# A nanobody against a ChsH2 OB-fold protein

A lysine near the N terminus of the target, a ChsH2 C-terminal OB-fold domain-containing protein from Pseudomonadota, places a positive charge beside a largely hydrophobic set of strands. The binder facing this site is a 121-residue nanobody. All structures and outcomes here are computed, and only experiments could confirm them.

Target sequence: MTLPLLKPALYRAEGTPGEPGRPALLGGACRCGHTFFPWQTYGCERCGGHGDALTPLALGGRGTVESSAVVHLHPAADRLTPFTIAAIRLDDGPVVRTLVTRQDGDAPLTPGDRVVAVLVQAGDASDLRFTRAD

Starting binder: QVQLVETGGGLVQPGGSLRLSCTASGFTFSDFYMHWVRQAPGKGLEWLSSISKSGEYTSYADSVKGRFTISRDNAKNTLYLQMNSLQPDDTAVYFCARLDPYDSNNASLYWGQGTQVTVSS

Modelled complex:
């Protein structure tokens, strides 16, 4: 049906109840109320809780740009430049850092822009990207 | 499994220097452009520098040009960032990243876990 996920430990094609039409990101929640990404068992970075304090949590694929950065390669390089990476605060809490799928040279991402997760083809696999919500 | 591990962070006084390393595994390191990016509390994400596959071409953000030097050793699968004349505004978590959006494989963005650099008197 769909191409296999490139990073199946980090996200899934099935959404969440709050974002059923979007891929979800595989994170966690701590008993203290902190949410985090990606899922890990080393301990909550807010309170230090571990073991039973941590529960896997699928995070909805909607968020807000906190910041973006434009990457400029050397002019003599044989690659097109510039391109944009962003830090996205998910509505469910955690910040994730990712590549923006739309490269509109006229409208770089700014803090406050709303974005949604999509799966795109990356070779023989699907990979997660964020794109502007409209 | 792609893995990037940054080391070399720490506490340094203003005007000091640090050299960060990023050890790569799980892919052919020399096939990819590599990058340094930082994120400070309240300042957001900042691209710092990029280096071509062979190391022949480098680029820098204006904020670090002349103070920071990116390099790579493809035989050791290691990316470096030499940071000189450090100032308090350089305090951040520093990440190395593998990203080449125009490669035929269109490889995904991969980040290391980051290493903390703190510049304080």
């Amino acid at each position: 049906m769909t191409l296999p996920l490139l990073k199946p430990a980090l996200y899934r094609a099935e959404g969440t109840p709050g974002e059923p039409g979007r891929p979800a990101l595989l994170g966690g929640a701590c008993r203290c109320g902190h949410t985090f990404f990606p899922w890990q068992t080393y301990g909550c970075e807010r309170c230090g809780g571990h073991g039973d304090a941590l529960t896997p949590l699928a995070l909805g694929g909607r968020g807000t740009v906190e910041s973006s950065a434009v990457v400029h390669l050397h002019p003599a390089a044989d690659r097109l430049t510039p391109f944009t990476i962003a830090a996205i605060r998910l509505d469910d809490g955690p910040v994730v850092r990712t590549l923006v799928t739309r490269q509109d040279g006229d409208a770089p991402l700014t803090p406050g822009d709303r974005v949604v997760a999509v799966l795109v083809q990356a070779g023989d696999a699907s990979d997660l990207r964020f794109t502007r919500a409209d | 499994q792609v893995q990037l591990v940054e080391t070399g962070g720490g506490l340094v006084q203003p005007g000091g220097s640090l050299r960060l390393s990023c050890t790569a595994s799980g892919f052919t390191f020399s096939d990819f452009y590599m990058h340094w990016v930082r994120q400070a509390p309240g300042k957001g994400l900042e691209w710092l520098s990029s280096i071509s596959k062979s190391g022949e071409y480098t680029s820098y953000a204006d904020s670090v040009k002349g103070r920071f030097t990116i390099s790579r050793d493809n035989a050791k699968n290691t990316l470096y960032l030499q940071m000189n004349s450090l100032q308090p505004d350089d305090t951040a978590v520093y990440f190395c990243a593998r990203l080449d959006p125009y490669d035929s494989n269109n490889a995904s963005l991969y980040w290391g876990q980051g290493t903390q650099v703190t510049v304080s008197s």

Numbering runs sequentially along each chain, without an antibody scheme. Each design mutates the baseline, the best binder so far.

## The CDRs along the target's loops and strands

Design 1. Against the target, the S50->H, S108->E variant is predicted to perform worse than the baseline. Binder S50 in CDR2 only grazes target V71 and L73, while S108 in CDR3 hydrogen-bonds to target K7 and D127. The variant has no reliable pose. Glutamate may be repelled by target D127, but neither mutation is tested alone.

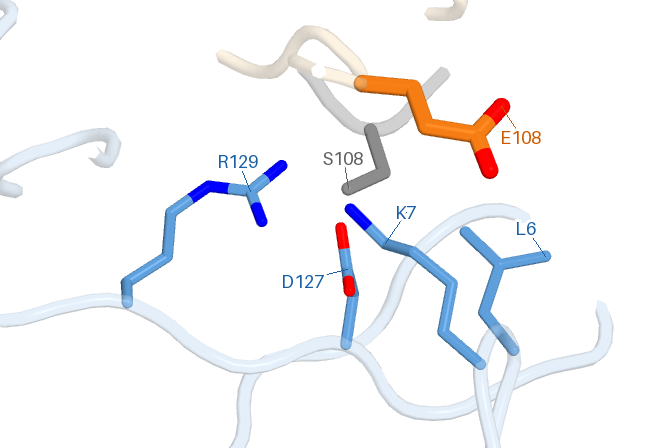
S108->E near target K7, D127 and R129, with the old side chain gray, the new one orange and target residues blue. In every panel, a dashed line is a polar contact in that particular model; only those that persist from model to model count as bonds in the text.

Design 2. In this binder, Y57->V with L99->W sharply reduces predicted binding. In the baseline, Y57 in CDR2 lies against target H74 and A76, and binder L99 in CDR3 meets target F83. The variant cannot be placed with confidence, so lost aromatic surface at 57 and crowding at 99 are only possibilities.

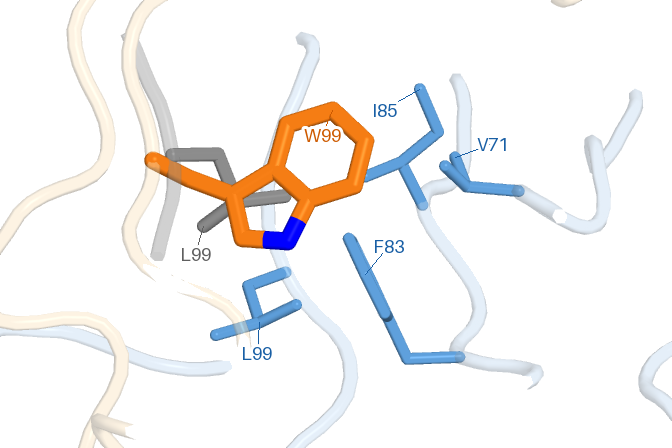
L99->W laid onto the earlier pose, near target V71, F83 and I85.

Design 3. Two mutations are made, Y33->I and Y57->L, and the computed outcome is a decline in binding. Binder Y33 in CDR1 contacts target L73, A77 and R79 and hydrogen-bonds to D78, whereas isoleucine just brushes A77. Binder L57 likewise hardly reaches target A76. The shorter side chains probably cannot cover this loop as the tyrosines do.

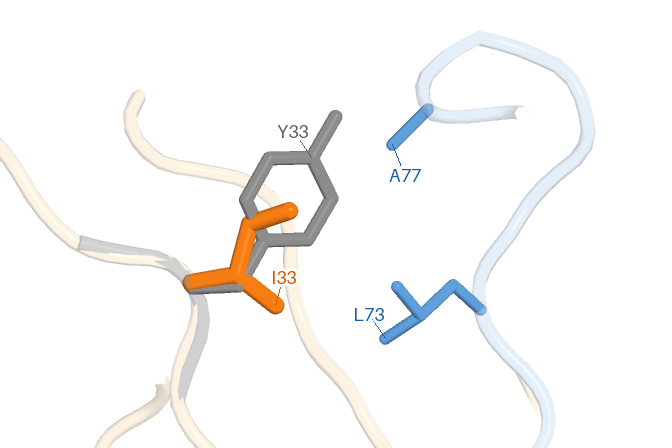
Y33->I near target L73 and A77, with the old binder laid onto the new pose.

Design 4. The binder with Y57->W and N106->Y is expected to bind less avidly than the baseline. Tryptophan keeps the contacts with target H74 and A76. In CDR3, Y106 rests on target Q121, where asparagine only skims Q121, A122 and R129. These contacts do not explain the decline.

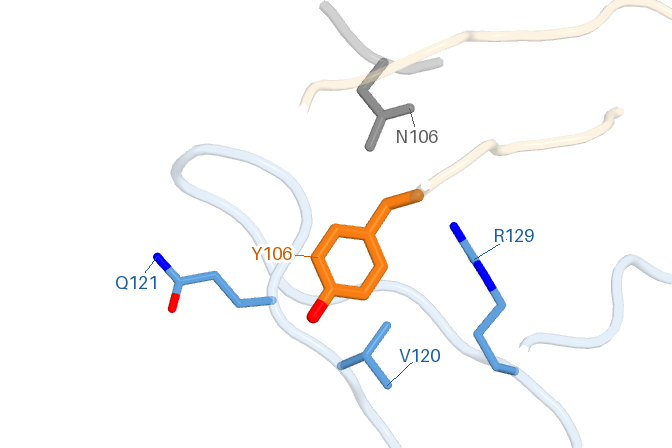
N106->Y near target V120, Q121 and R129, with the old binder laid onto the new pose.

Design 5. For the L99->F, Y110->F variant, predicted affinity falls relative to the baseline. Both CDR3 positions keep their partners, target F83 and K7 respectively, so the contacts leave the loss unexplained. Extra bulk at binder position 99 would fit design 2 as well, but the missing hydroxyl at 110 could also matter.

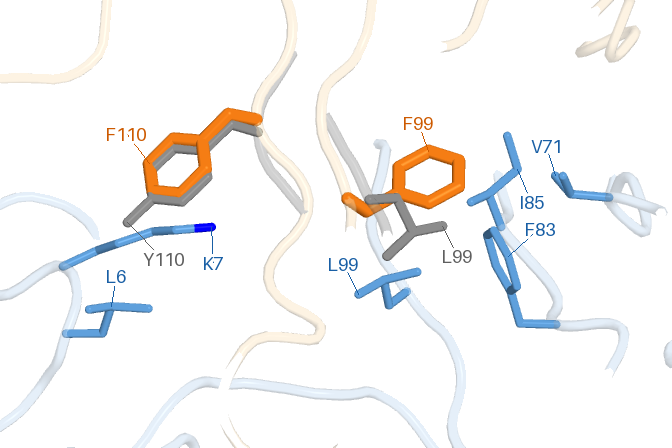
L99->F and Y110->F with target K7, V71, F83 and I85.

Design 6. With D100->Q and N105->Y evaluated, the binder is predicted to bind about as strongly as the baseline. Neither original CDR3 residue has a steady target partner, nor does Q100. Binder Y105 gains a contact with target G123, apparently to little net effect, and the pair is not kept.

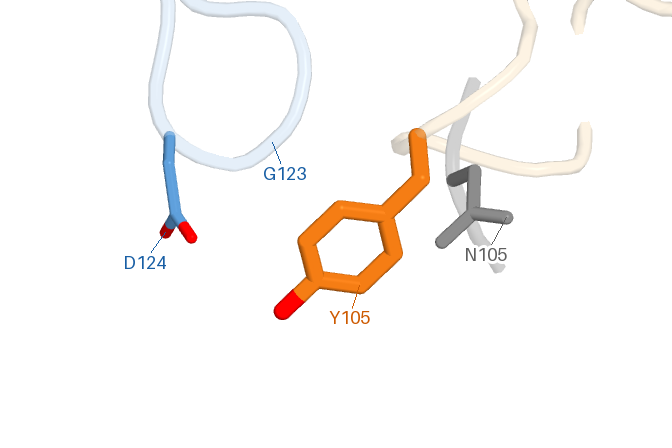
N105->Y beside target G123 and D124.

Design 7. The K53->Q, S59->T variant is modelled to perform on par with the baseline. In CDR2, glutamine removes a positive charge near target R79. Threonine keeps serine's hydrogen bond to the target H72 backbone and adds packing against H72, L73 and H74. Both look chemically helpful, yet together they bring no clear gain and are set aside.

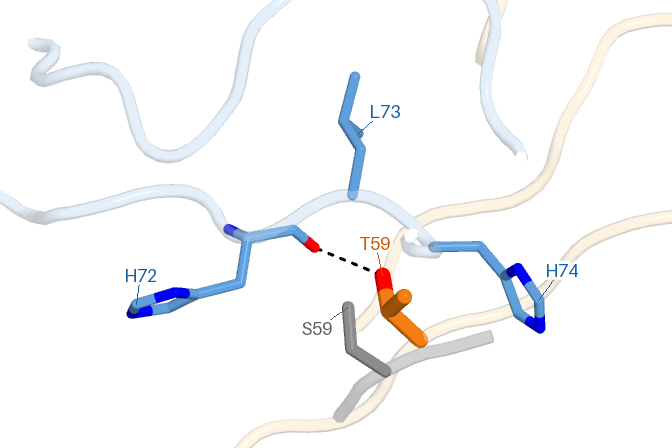
S59->T beside target H72, L73 and H74.

Design 8. In this binder, S59->N with S108->K reduces predicted binding. Both serines hydrogen-bond to the target in the baseline, and the variant's pose is too uncertain to show what replaces those bonds. Since design 1 puts the opposite charge at binder position 108, size may matter more there than charge.

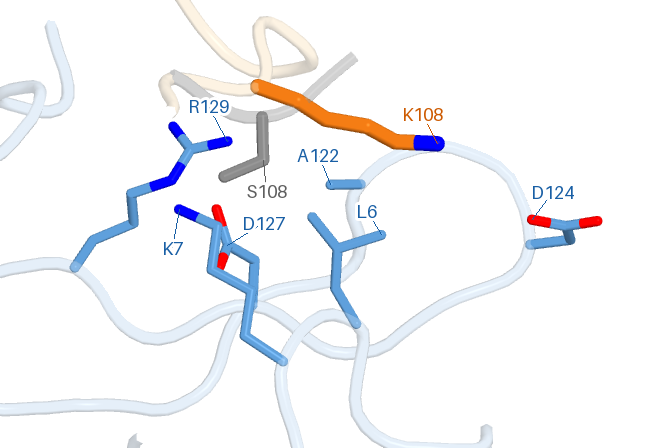
S108->K near target K7, D124, D127 and R129.

Design 9. The binder receives S59->V and L109->P, and the computed outcome is a decline in binding. Valine trades the hydrogen bond to target H72 for packing against L73, H74 and P75. Binder L109 touches target I85 and bonds to K7 through its backbone, while proline meets target T98 and L99 in a shifted pose. Proline's rigidity and missing amide hydrogen may disturb this end of CDR3. The starting binder remains the baseline.

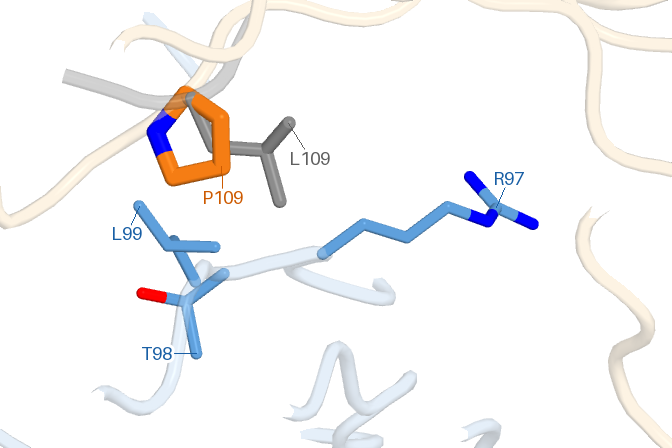
L109->P near target R97, T98 and L99, with the old binder laid onto the new pose.

## The middle of CDR3 and the edge of CDR2

Design 10. The binder with P101->I and Y102->F is expected to bind more avidly than the baseline. Neither old residue holds a steady contact, but I101 now reaches target L80, and F102 lies on target A122 and G123. The backbone of binder S104 gains a hydrogen bond to target T81, while binder W47 and S59 lose their contacts with target H72. Removing proline may let CDR3 settle against nonpolar surface, though the mutations are not separated. Both enter the baseline.

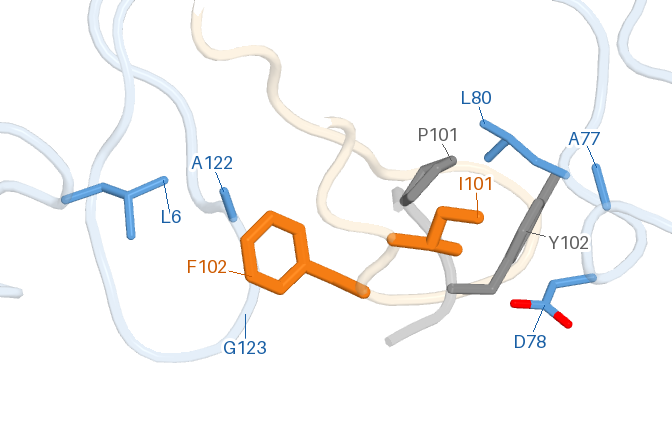
P101->I and Y102->F near target L80, A122 and G123, with the old binder laid onto the new pose.

Design 11. For the S52->T, S54->D variant, predicted affinity stays roughly level with the new baseline. These CDR2 positions make no lasting target contact before or after, which probably explains their tolerance. Neither mutation is kept.

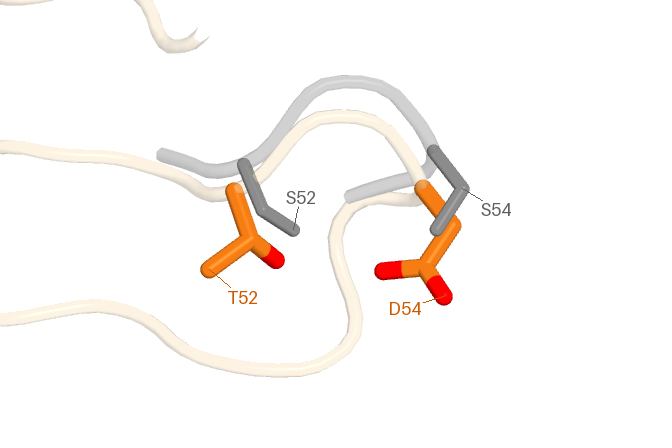
S52->T and S54->D, with no target residue close enough to draw.

## CDR1 and CDR3

Design 12. With Y33->T and N106->W evaluated, the binder is predicted to bind far more weakly than the baseline. Binder Y33 hydrogen-bonds to the target A76 backbone and leans on A77, while threonine keeps only a glancing contact with A77. Tryptophan exchanges asparagine's bond to the target Q121 backbone for packing against A122 and G123, and binder F102 loses target G123. Lost hydrogen bonds and competition between the rings may both contribute.

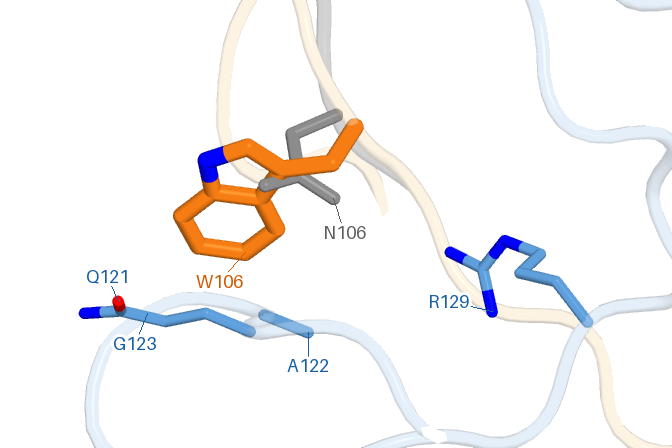
N106->W near target Q121, A122, G123 and R129.

Design 13. Against the target, the F102->Y, S108->W variant is modelled to perform far worse than the baseline. No dependable pose emerges. Tyrosine adds only a hydroxyl to the ring facing target A122 and G123, so the likelier cause is tryptophan's bulk where serine bonds to target K7 and D127.

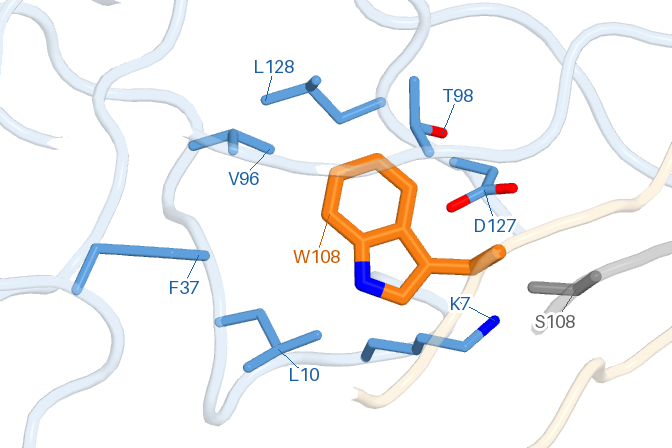
S108->W among target K7, L10, F37 and D127.

Design 14. In this binder, S108->E with Y110->G greatly reduces predicted binding. Glutamate loses the bonds to target K7 and D127 and merely grazes R97 and T98, while glycine gives up tyrosine's packing against target K7. The pose shifts, and framework Q39 loses its bond to target R97. The contacts around the target lysine may therefore help orient the whole binder.

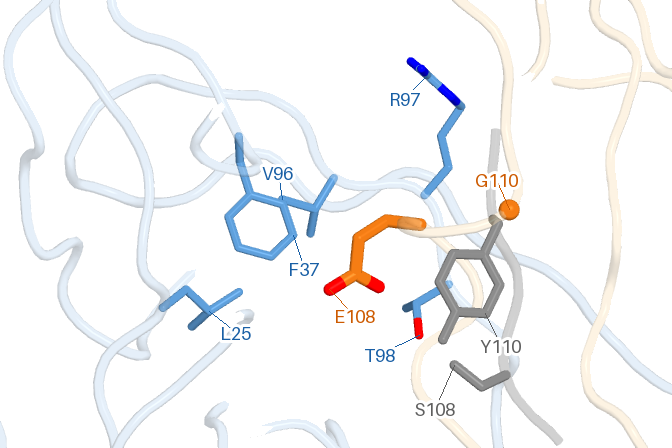
S108->E and Y110->G near target V96, R97 and T98, with the old binder laid onto the new pose.

Design 15. The mutations are H35->L and F102->Y, and the computed outcome is an improvement in binding. In CDR1, H35 scarcely meets target L73, whereas leucine sits against target V71. Binder Y102 keeps the contacts with target A122 and G123, and binder Y33 gains packing against target L73 and hydrogen bonds to D78 and the A77 backbone. Leucine plausibly suits this hydrophobic patch better than polar histidine, although it is not tested alone. Both mutations carry forward, restoring the original tyrosine at 102.

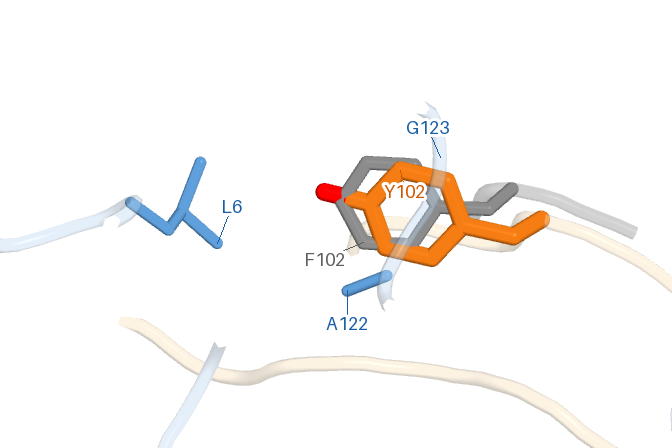
F102->Y near target L6, A122 and G123.

## Around target V71 and L73

Design 16. The binder with S50->V and I101->P is expected to bind far less avidly than the baseline. Valine still touches target L73 but lacks the hydrogen bond that S50 now makes to the target H72 backbone. Proline loses isoleucine's contacts with target D78 and L80. A new salt bridge from binder D100 to target K7 does not make up the difference. The result fits the idea from design 10 that isoleucine helps at 101, though valine may share the blame.

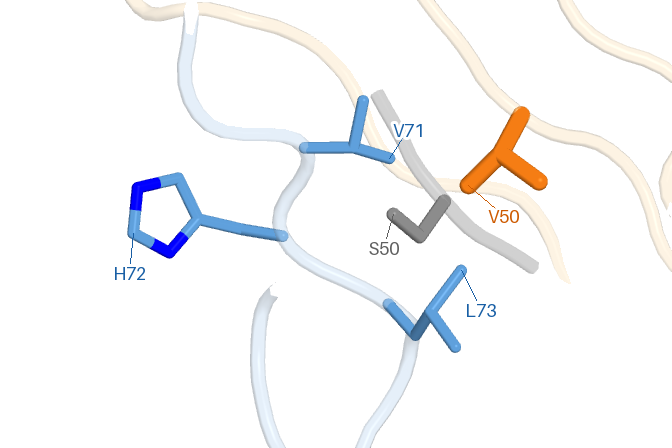
S50->V beside target V71, H72 and L73.

Design 17. For the L35->F, S59->G variant, predicted affinity falls relative to the baseline. Phenylalanine keeps target V71 and adds F83, while glycine loses serine's hydrogen bond to the target H74 backbone. Binder Y33 also lets go of target D78, and binder V37 of target I85. The larger ring may displace its neighbours, or the lost bond may loosen CDR2.

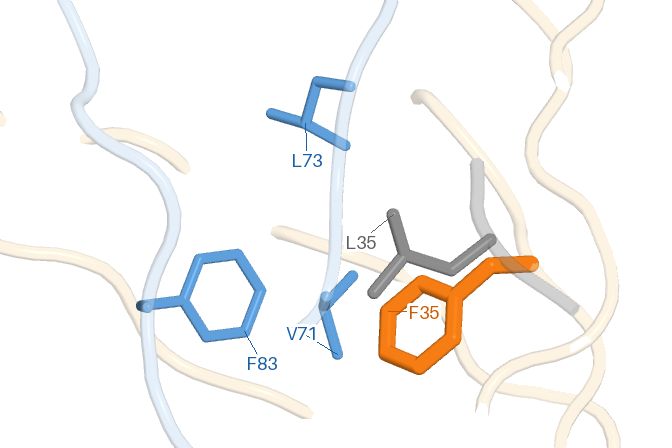
L35->F near target V71, L73 and F83.

## What this target wants from a binder

The best binder is design 15, which differs from the start by H35->L and P101->I and is predicted to bind far better, with a confidently modelled interface.

Final binder: QVQLVETGGGLVQPGGSLRLSCTASGFTFSDFYMLWVRQAPGKGLEWLSSISKSGEYTSYADSVKGRFTISRDNAKNTLYLQMNSLQPDDTAVYFCARLDIYDSNNASLYWGQGTQVTVSS

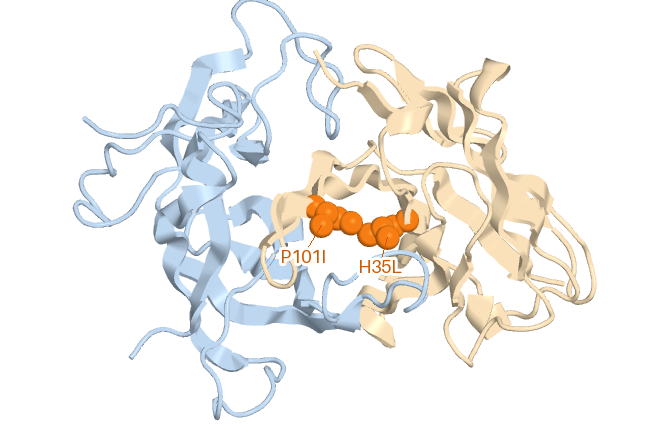
The final complex, with the target pale blue, the binder pale orange and the side chains from H35->L and P101->I as orange spheres.

In the model, the framework covers the target's strands. Binder V37, L45 and W111 surround target I85, binder W47 meets target V71, and binder Q39, F95 and W111 engage target R97. No design tests these positions.

Because the mutations come in pairs, preferences at single CDR positions are inferences. The predictions favor medium-sized aliphatic side chains at binder L35, L99 and I101, facing the patch of target V71, L73, L80 and F83. They favor tyrosines at binder 33 and 57 along the target loop from L73 to D78, and compact hydrogen-bonding residues at binder S50, S59 and N106, with threonine apparently tolerated at 59. Around target K7, they favor binder S108, which also bonds to target D127, together with the L109 backbone and the Y110 ring.

Binder positions 52, 53, 54, 100 and 105 appear to tolerate the mutations tried. The predictions disfavor designs with charge or bulk at 108, proline at 101 or 109, aromatic rings at 35, 99 or 106, or smaller replacements for the tyrosines at 33, 57 and 110.